# Side-chain swaps in an antibody Fv against an ArsR family regulator

The target was a bacterial ArsR family transcriptional regulator: MIEKVIQALSEPKRREILQLVYEKELTSSSIASNFEISAPAISQHLKVLEGAGLVIVRKEGTKRYYGFKKEGFAELKQFIDHF

The starting Fv, with its heavy chain (HC) and light chain (LC) each numbered sequentially, was: VH: QVQLQQSGADLVRPGASVKLSCTASGFTITRSYIHWVKQRPEQGLEWIGRIDPRDGDTKYAPKFQDKATLTADTSSNTAYLQLSSLTSEDTAVYYCGRLSRYPSWGQGTTLTVSS VL: DIVMTQSQKLMSTSVGDRVSITCKASQIVDDVVAWYQQKPGQSPKPLIYLASLRVTGVPDRFTGSGSGTDFTLTINNVQSDDLADYFCLQKSQGPYTFGAGTKLELK

A model of the two together, with the target as the first chain:
């Protein structure tokens, strides 16, 4: 659903997070430390991104790694290509 | 271009206080933490602390808790490091900078504490 | 405080060689480890962040690896311009701490 994707991408920090996890799968704590923002703030951003289908979560032991989910951009790409 | 410009070298007496400045150009200091680092030849690099210029929140290494005060003035796009009760141990080069993926470190300020 | 130990204080090398500089944390850190290069009279320049990601503009002959407590900066095909001090930084826990540095010099 393209509305969630558009809303998720409207926030600059979430776009920066996507660029980072595109390069490397990371835990939320590593993302928070890299961007120098609070763990709750990062957790909220990641929740929005996951809900929009733009990140994938891989569990390894007790850790959750966030990565880029290319498939989540399919509807937006199709919309843009129409024009 | 992104740049942090630090105040010039300073020579001060023991017991005094000094305030070092770090002015950003090409970006607004509210975009990230500003960190301060002390460098001496035999002691290497020591993290002093950081400030979040958005709300003035600070964190200090315990060694510097009673020595350093970090402030920021968003209207002048400048961060400050104040050092109090200066001794010869405070003679060093002081850097301001952003960490992680950012290449933005200032050029350093040489502080000499001498009687 | 987390101590970052660089056991090699000085390394001598030749142009074209492969060099590995190590950094060991006194306790487990996340991948929030960076590598910096510093030449005499200059401020530190970041090379690697998050243990393995290159900062924009850094040549791909610089690679970072490791996790947990053991981290490595590898320089392939060393150039004369790579002669500098190299040090690691952990940002996993405050206070943030630097390694003491490894000086790379040309034979």
């Amino acid at each position: 659903m393209i509305e969630k994707v558009i809303q998720a991408l409207s926030e600059p920090k979430r776009r920066e997070i996507l660029q980072l996890v595109y390069e490397k799968e990371l835990t939320s704590s590593s993302i928070a430390s890299n961007f120098e923002i609070s763990a709750p703030a990062i957790s909220q951003h990641l929740k929005v991104l996951e809900g929009a289908g733009l990140v994938i979560v891989r569990k390894e032991g007790t850790k959750r790694y966030y990565g880029f989910k290319k498939e989540g951009f399919a509807e937006l790409k199709q919309f843009i290509d129409h024009f | 271009q992104v740049q942090l410009q630090q105040s010039g070298a300073d020579l001060v007496r023991p017991g005094a206080s000094v305030k070092l400045s770090c002015t950003a150009s090409g970006f607004t200091i509210t975009r990230s933490y500003i960190h301060w680092v002390k460098q001496r030849p035999e002691q290497g690099l020591e993290w002093i602390g950081r400030i979040d210029p958005r709300d003035g929140d600070t964190k200090y290494a315990p060694k510097f808790q009673d020595k350093a005060t970090l402030t920021a003035d968003t209207s002048s796009n400048t961060a400050y490091l104040q050092l109090s009760s200066l001794t010869s141990e405070d003679t060093a080069v002081y850097y301001c900078g952003r960490l992680s993926r950012y290449p933005s470190w200032g050029q350093g300020t040489t502080l000499t504490v001498s009687s | 405080d987390i101590v970052m130990t660089q056991s090699q204080k000085l390394m001598s090398t030749s142009v074209g060689d492969r060099v590995s500089i190590t950094c060991k944390a006194s306790q487990i850190v996340d991948d929030v480890v960076a590598w910096y290069q510093q030449k005499p009279g200059q401020s530190p320049k970041p090379l690697i962040y998050l243990a393995s990601l290159r900062v924009t503009g850094v040549p791909d002959r610089f690679t970072g690896s490791g996790s947990g407590t053991d981290f490595t900066l590898t320089i392939n095909n060393v150039q004369s311009d790579d002669l500098a001090d190299y040090f690691c930084l952990q940002k996993s826990q405050g206070p943030y701490t630097f390694g003491a540095g490894t000086k790379l010099e040309l034979k």

All structures and effects described here are predictions from a structural model, and none has been verified by measurement.

## 1. HC Y33F

The predicted grip of the HC Y33F mutant on the target neither tightened nor loosened. In CDR-H1, HC Y33 had packed against target E36, a loop residue, and hydrogen-bonded to its backbone. Phenylalanine kept the packing but lacked the hydroxyl for that bond, which suggests that the bond was worth little. The starting design was retained.

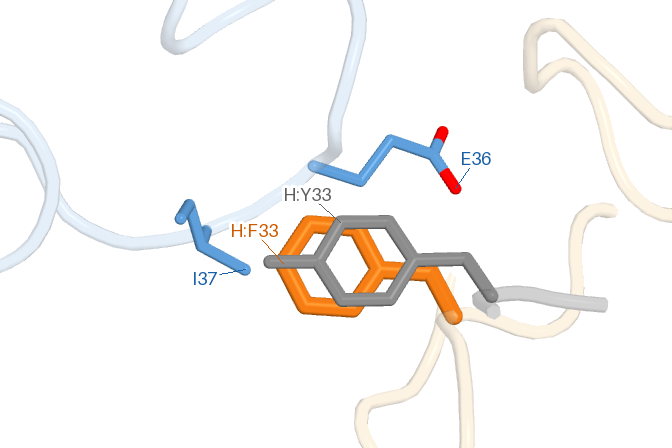
HC Y33F beside target E36 and I37, with the old side chain in gray, the new one in orange and target residues in blue. The close-ups each come from a single predicted structure, whose polar contacts are dashed; a bond that most other predictions lack is treated as absent in the text.

## 2. HC S32V

With HC S32V applied, binding was expected to remain about the same. The CDR-H1 serine had made no lasting contact, whereas valine rested against target E36. That glutamate also changed partners, gaining HC R54, R98 and S100 while losing HC H35 and the backbone bond from HC Y33. The gains and losses apparently cancelled, and the swap was dropped.

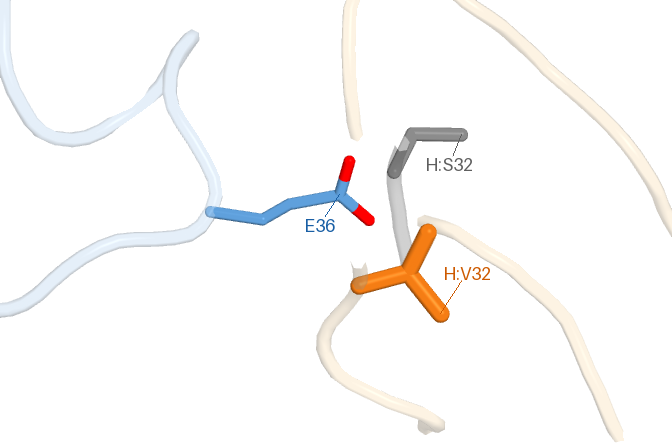
HC S32V beside target E36.

## 3. HC Y33P with LC D31Q/S92L

Per the model, HC Y33P with LC D31Q/S92L probably raised affinity for the target. HC P33 still packed against target E36, without the tyrosine's hydrogen bond. In CDR-L1, LC D31 had formed a salt bridge with target K24. The longer, neutral glutamine instead lay against target K24 and L26 and hydrogen-bonded to target S30 and the backbone of E25 and T27. An amide can both donate and accept hydrogen bonds, which suits an exposed loop backbone.

In CDR-L3, LC L92 packed against target S29, where serine had made no steady contact. LC D30 meanwhile moved its hydrogen bond from target S29 to T27. No swap could be credited alone, and all three were carried forward in the best design so far.

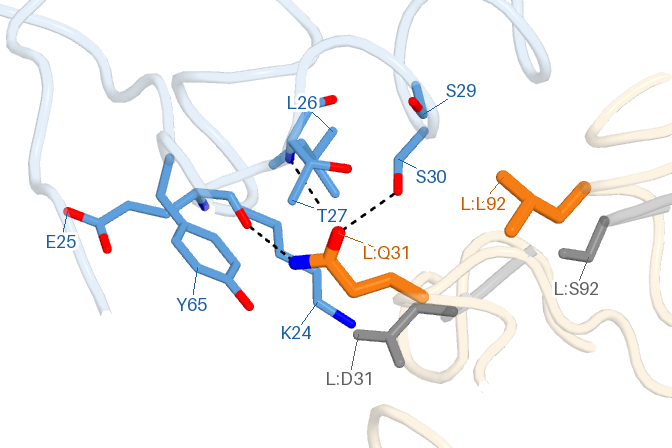
LC D31Q/S92L with target K24, E25, L26, T27, S29, S30 and Y65.

## 4. LC L92F

Computationally, the LC L92F mutant bound less well than the best design so far. Leucine had sat against target S29, but phenylalanine only grazed S29 and S33 on the same helix. LC D30 slipped back from target T27 to S29, and the backbone of LC K91 lost its hydrogen bond to target S33. A flat, rigid ring probably fitted this surface less well than a branched aliphatic chain. Leucine stayed.

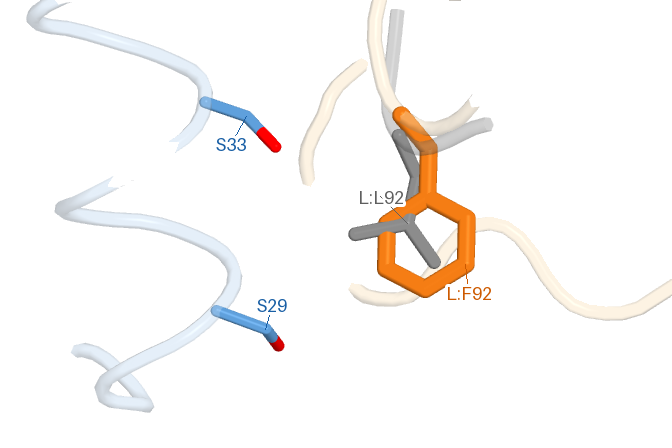
LC L92F near target S29 and S33.

## 5. LC Q31R

Predicted binding after LC Q31R was greatly reduced. Glutamine had fitted along the target loop from K24 to T27 and reached S30. With arginine, the model found no reliable placement for the binder, so new contacts could not be assigned. A longer, positive side chain may have crowded the loop or been repelled by target K24, the original aspartate's salt-bridge partner. The swap was discarded.

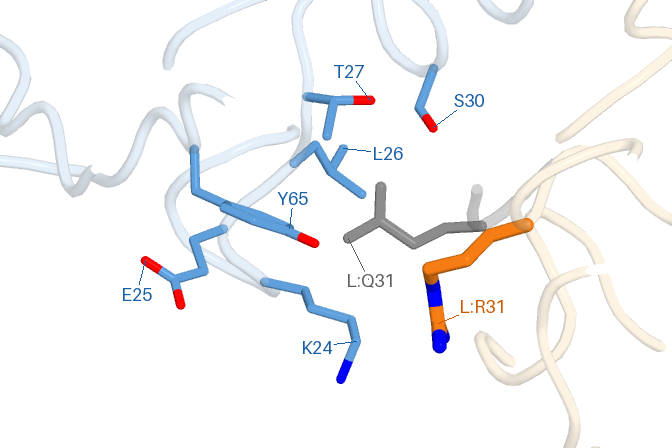
LC Q31R with target K24, E25, L26, T27, S30 and Y65.

## 6. HC D52K

The modelled grip of the HC D52K mutant tightened. The CDR-H2 aspartate had made no persistent contact, whereas lysine hydrogen-bonded to the backbone of target E36. LC Q31 also gained packing against target S30. Lysine's reach and its ability to donate a hydrogen bond probably helped, as may the removal of a negative charge near the target glutamate. This mutant became the best design so far.

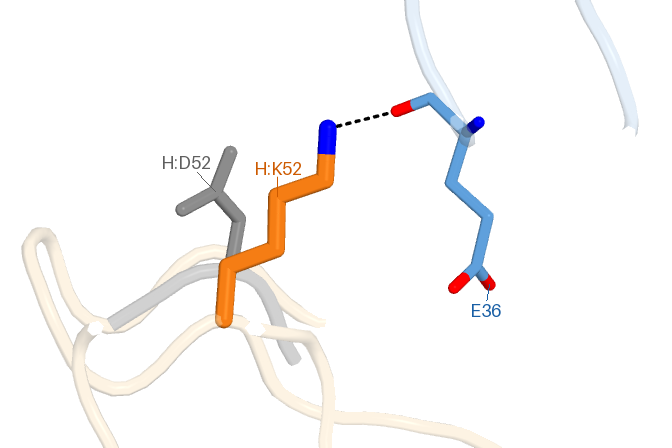
HC D52K beside target E36.

## 7. LC K91R

With LC K91R applied, the strength of binding was expected to persist largely unchanged. In CDR-L3, arginine reproduced the lysine's hydrogen bonds with target S33 and its salt bridge with target E36, although LC Q31 lost its packing on target S30. Either long, basic side chain seemed able to do the job, and lysine was kept.

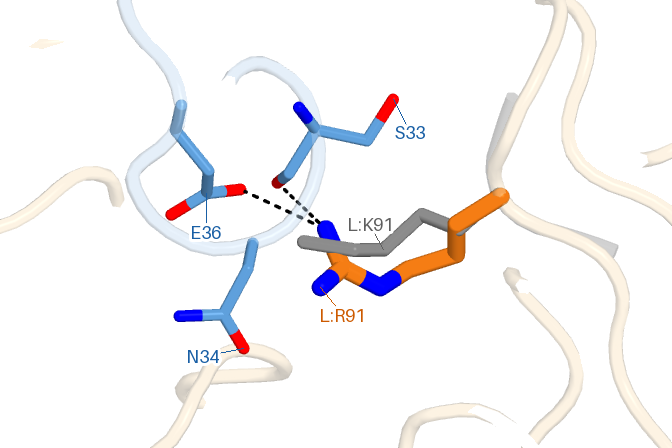
LC K91R with target S33, N34 and E36.

## 8. LC L92Y

According to the model, LC L92Y probably lowered affinity. Like phenylalanine, tyrosine gave up the leucine's packing against target S29 and only brushed S29 and S33. New hydrogen bonds from LC D30 to target S29 and S30, and packing of LC K91 on target E36, did not compensate. The shared result pointed to the aromatic shape as the likely problem, and leucine again stayed.

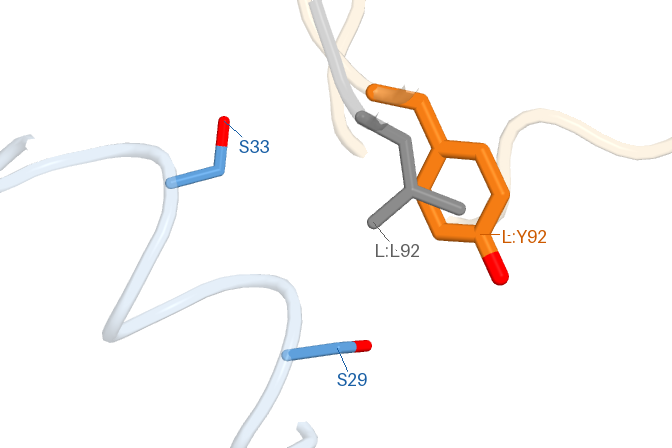
LC L92Y near target S29 and S33.

## 9. HC P33S/H35A/K52R

Computationally, the HC P33S/H35A/K52R mutant bound far less well than the best design so far. All three positions had engaged target E36. HC S33 replaced the proline's packing with a hydrogen bond, but HC A35 lost the histidine's bond to the glutamate, and HC R52 did not maintain the lysine's bond to its backbone.

HC R50 gained a salt bridge to target E36, while LC K91 lost its own, along with its bond to the backbone of target S33. Disruption of the network around the glutamate was a plausible cause, though the blame could not be divided among the swaps. None was kept.

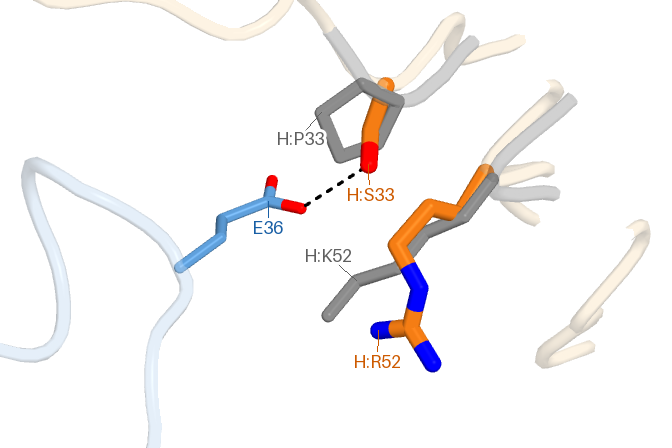
HC P33S and K52R around target E36.

## 10. LC D30A

Predicted binding after LC D30A fell sharply. The CDR-L1 aspartate had hydrogen-bonded to target T27 and formed a salt bridge with K63, on a strand of the target. Alanine could do neither, and the model no longer settled on a dependable complex. The carboxylate therefore appeared to anchor this edge of the interface, and it was retained.

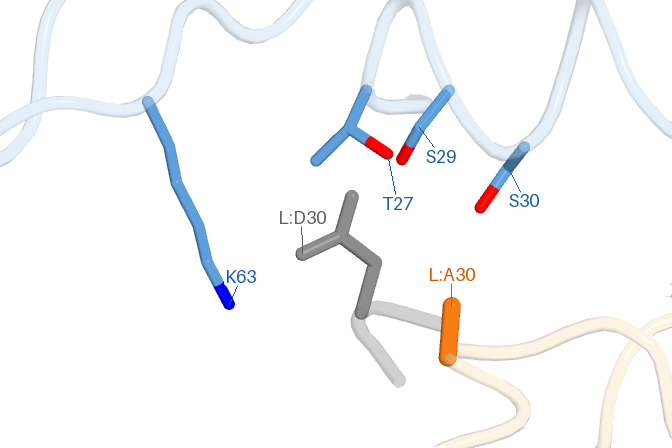
LC D30A with target T27, S29, S30 and K63.

## 11. LC Y49R

The predicted grip of the LC Y49R mutant grew tighter. This framework tyrosine, next to CDR-L2, had hydrogen-bonded to target E23 in the starting design but by now only skimmed target L20 and N34. Arginine hydrogen-bonded to N34, and HC S100 in CDR-H3 gained packing on target N34 and E36 and a bond to the backbone of target S33.

LC K91 lost its salt bridge to target E36 and its bond to the S33 backbone, and LC L53 left target E23. A flexible donor reaching N34, together with closer CDR-H3 contact, apparently outweighed these losses. The mutant became the best design so far.

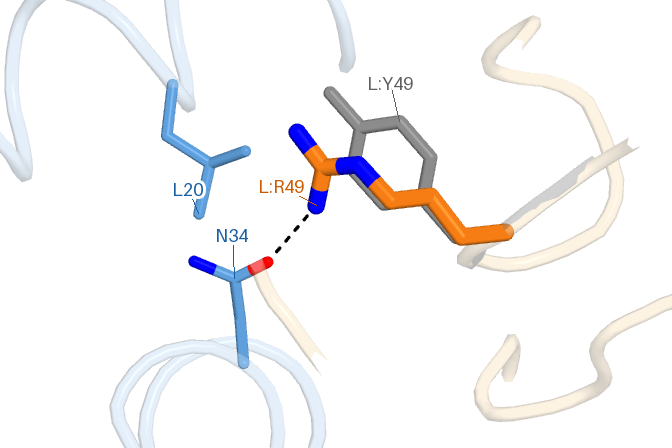
LC Y49R near target L20 and N34.

## 12. LC V32A/R49Y/K91R

With LC V32A/R49Y/K91R applied, binding was expected to weaken. LC V32 in CDR-L1 had packed against target S30 and S33, which the smaller alanine scarcely reached. Restoring LC Y49 removed the bond to target N34, and HC S100 lost its recent gains. LC R91 bonded with target S33 and formed a salt bridge to E36.

Reversing the previous swap could by itself have explained the decline, so the cost of the alanine remained uncertain. All three swaps were dropped.

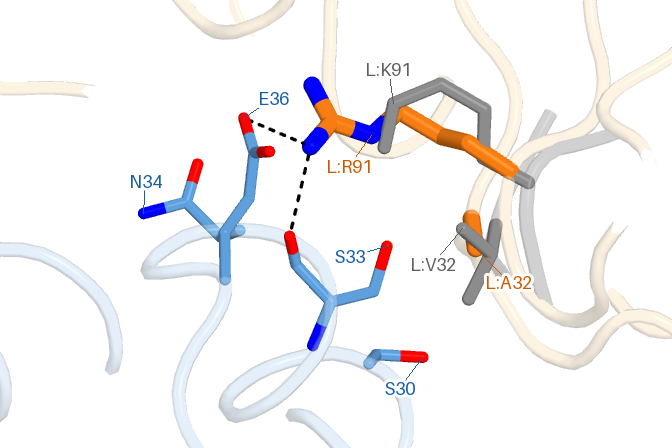
LC V32A/K91R with target S30, S33, N34 and E36.

## 13. HC R101P

Per the model, HC R101P probably reduced affinity. The CDR-H3 arginine had formed a salt bridge with target E16 and packed against target N34 and F35, though it lay close to the like charge of target K13. Proline made only glancing contact with N34, and neighbouring HC S100 lost its packing on target E36. Any relief from repulsion, together with small gains elsewhere, seemed insufficient to replace the ion pair and packing. Arginine stayed.

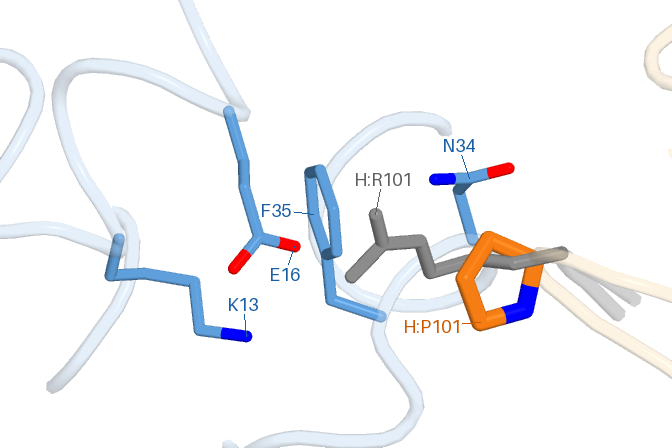
HC R101P with target K13, E16, N34 and F35.

## 14. LC K91R, with LC R49 present

Computationally, the LC K91R mutant bound comparably to the best design so far. Arginine kept the lysine's hydrogen bonds to target S33 and added one to its backbone, while HC S100 lost its bond to that same backbone. One partner appeared simply to have replaced another, and lysine was again retained.

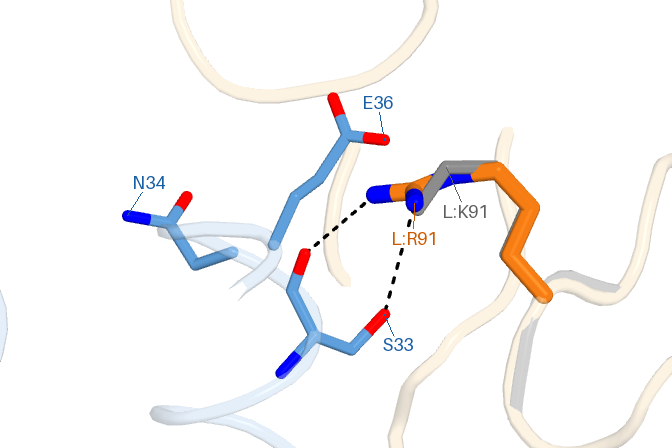
LC K91R, in the design carrying LC R49, with target S33, N34 and E36.

## 15. LC R49L

Predicted binding after LC R49L dropped steeply. Leucine could not form the arginine's hydrogen bond to target N34 and made no stable contact of its own. HC S100 lost its hold on target S33 and N34, while HC R101 picked up target L20 and E23, suggesting that CDR-H3 had shifted. Tyrosine had also lacked the N34 bond, so that loss alone did not account for the size of the drop. Arginine was kept.

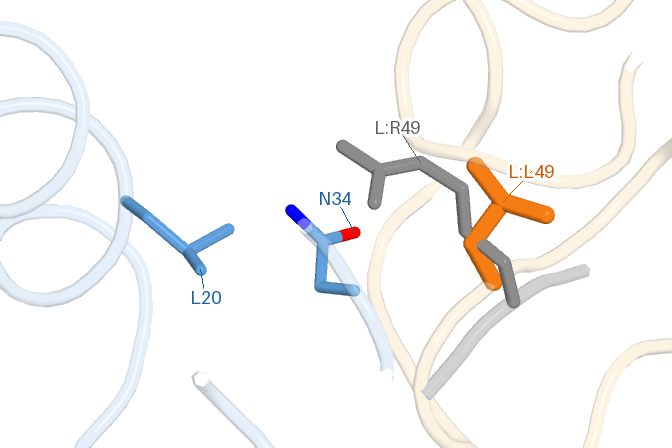
LC R49L near target L20 and N34.

## The final design

The best design overall was mutant 11, which carried HC Y33P/D52K and LC D31Q/Y49R/S92L. It had a confidently modelled interface and was predicted to bind far better than the starting Fv.

Its sequence was: VH: QVQLQQSGADLVRPGASVKLSCTASGFTITRSPIHWVKQRPEQGLEWIGRIKPRDGDTKYAPKFQDKATLTADTSSNTAYLQLSSLTSEDTAVYYCGRLSRYPSWGQGTTLTVSS VL: DIVMTQSQKLMSTSVGDRVSITCKASQIVDQVVAWYQQKPGQSPKPLIRLASLRVTGVPDRFTGSGSGTDFTLTINNVQSDDLADYFCLQKLQGPYTFGAGTKLELK

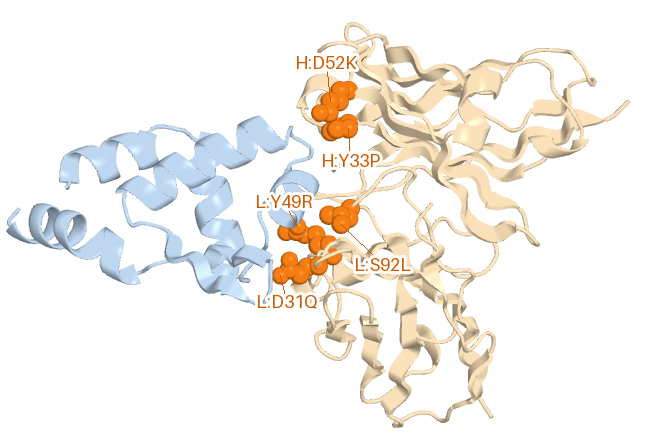
The whole final complex, with the target in pale blue, the binder in pale orange and the side chains that differ from the start as orange spheres.

## What the target wanted from a binder

Along the target loop from K24 to T27, the predictions favored an acidic side chain at LC 30, linking target T27 and K63, and a neutral amide at LC 31, bonding to the loop backbone. LC L50, S52 and L53 also met this loop but were never varied.

On the target helix from S29 to F35, they favored aliphatic packing from LC L92, a long hydrogen-bond donor at LC 49 for target N34, and HC R101, which spanned to target E16. Lysine and arginine served equally at LC 91, and LC V32 supplied packing whose value was not isolated.

Around target E36, the favored arrangement combined lysine at HC 52 with hydrogen bonds from HC H35 and S100 and packing from HC 33, where a hydroxyl was dispensable.

The predictions argued most strongly against alanine at LC 30, arginine at LC 31, leucine at LC 49 and the combined HC P33S/H35A/K52R swaps. They also disfavored aromatic rings at LC 92 and proline at HC 101.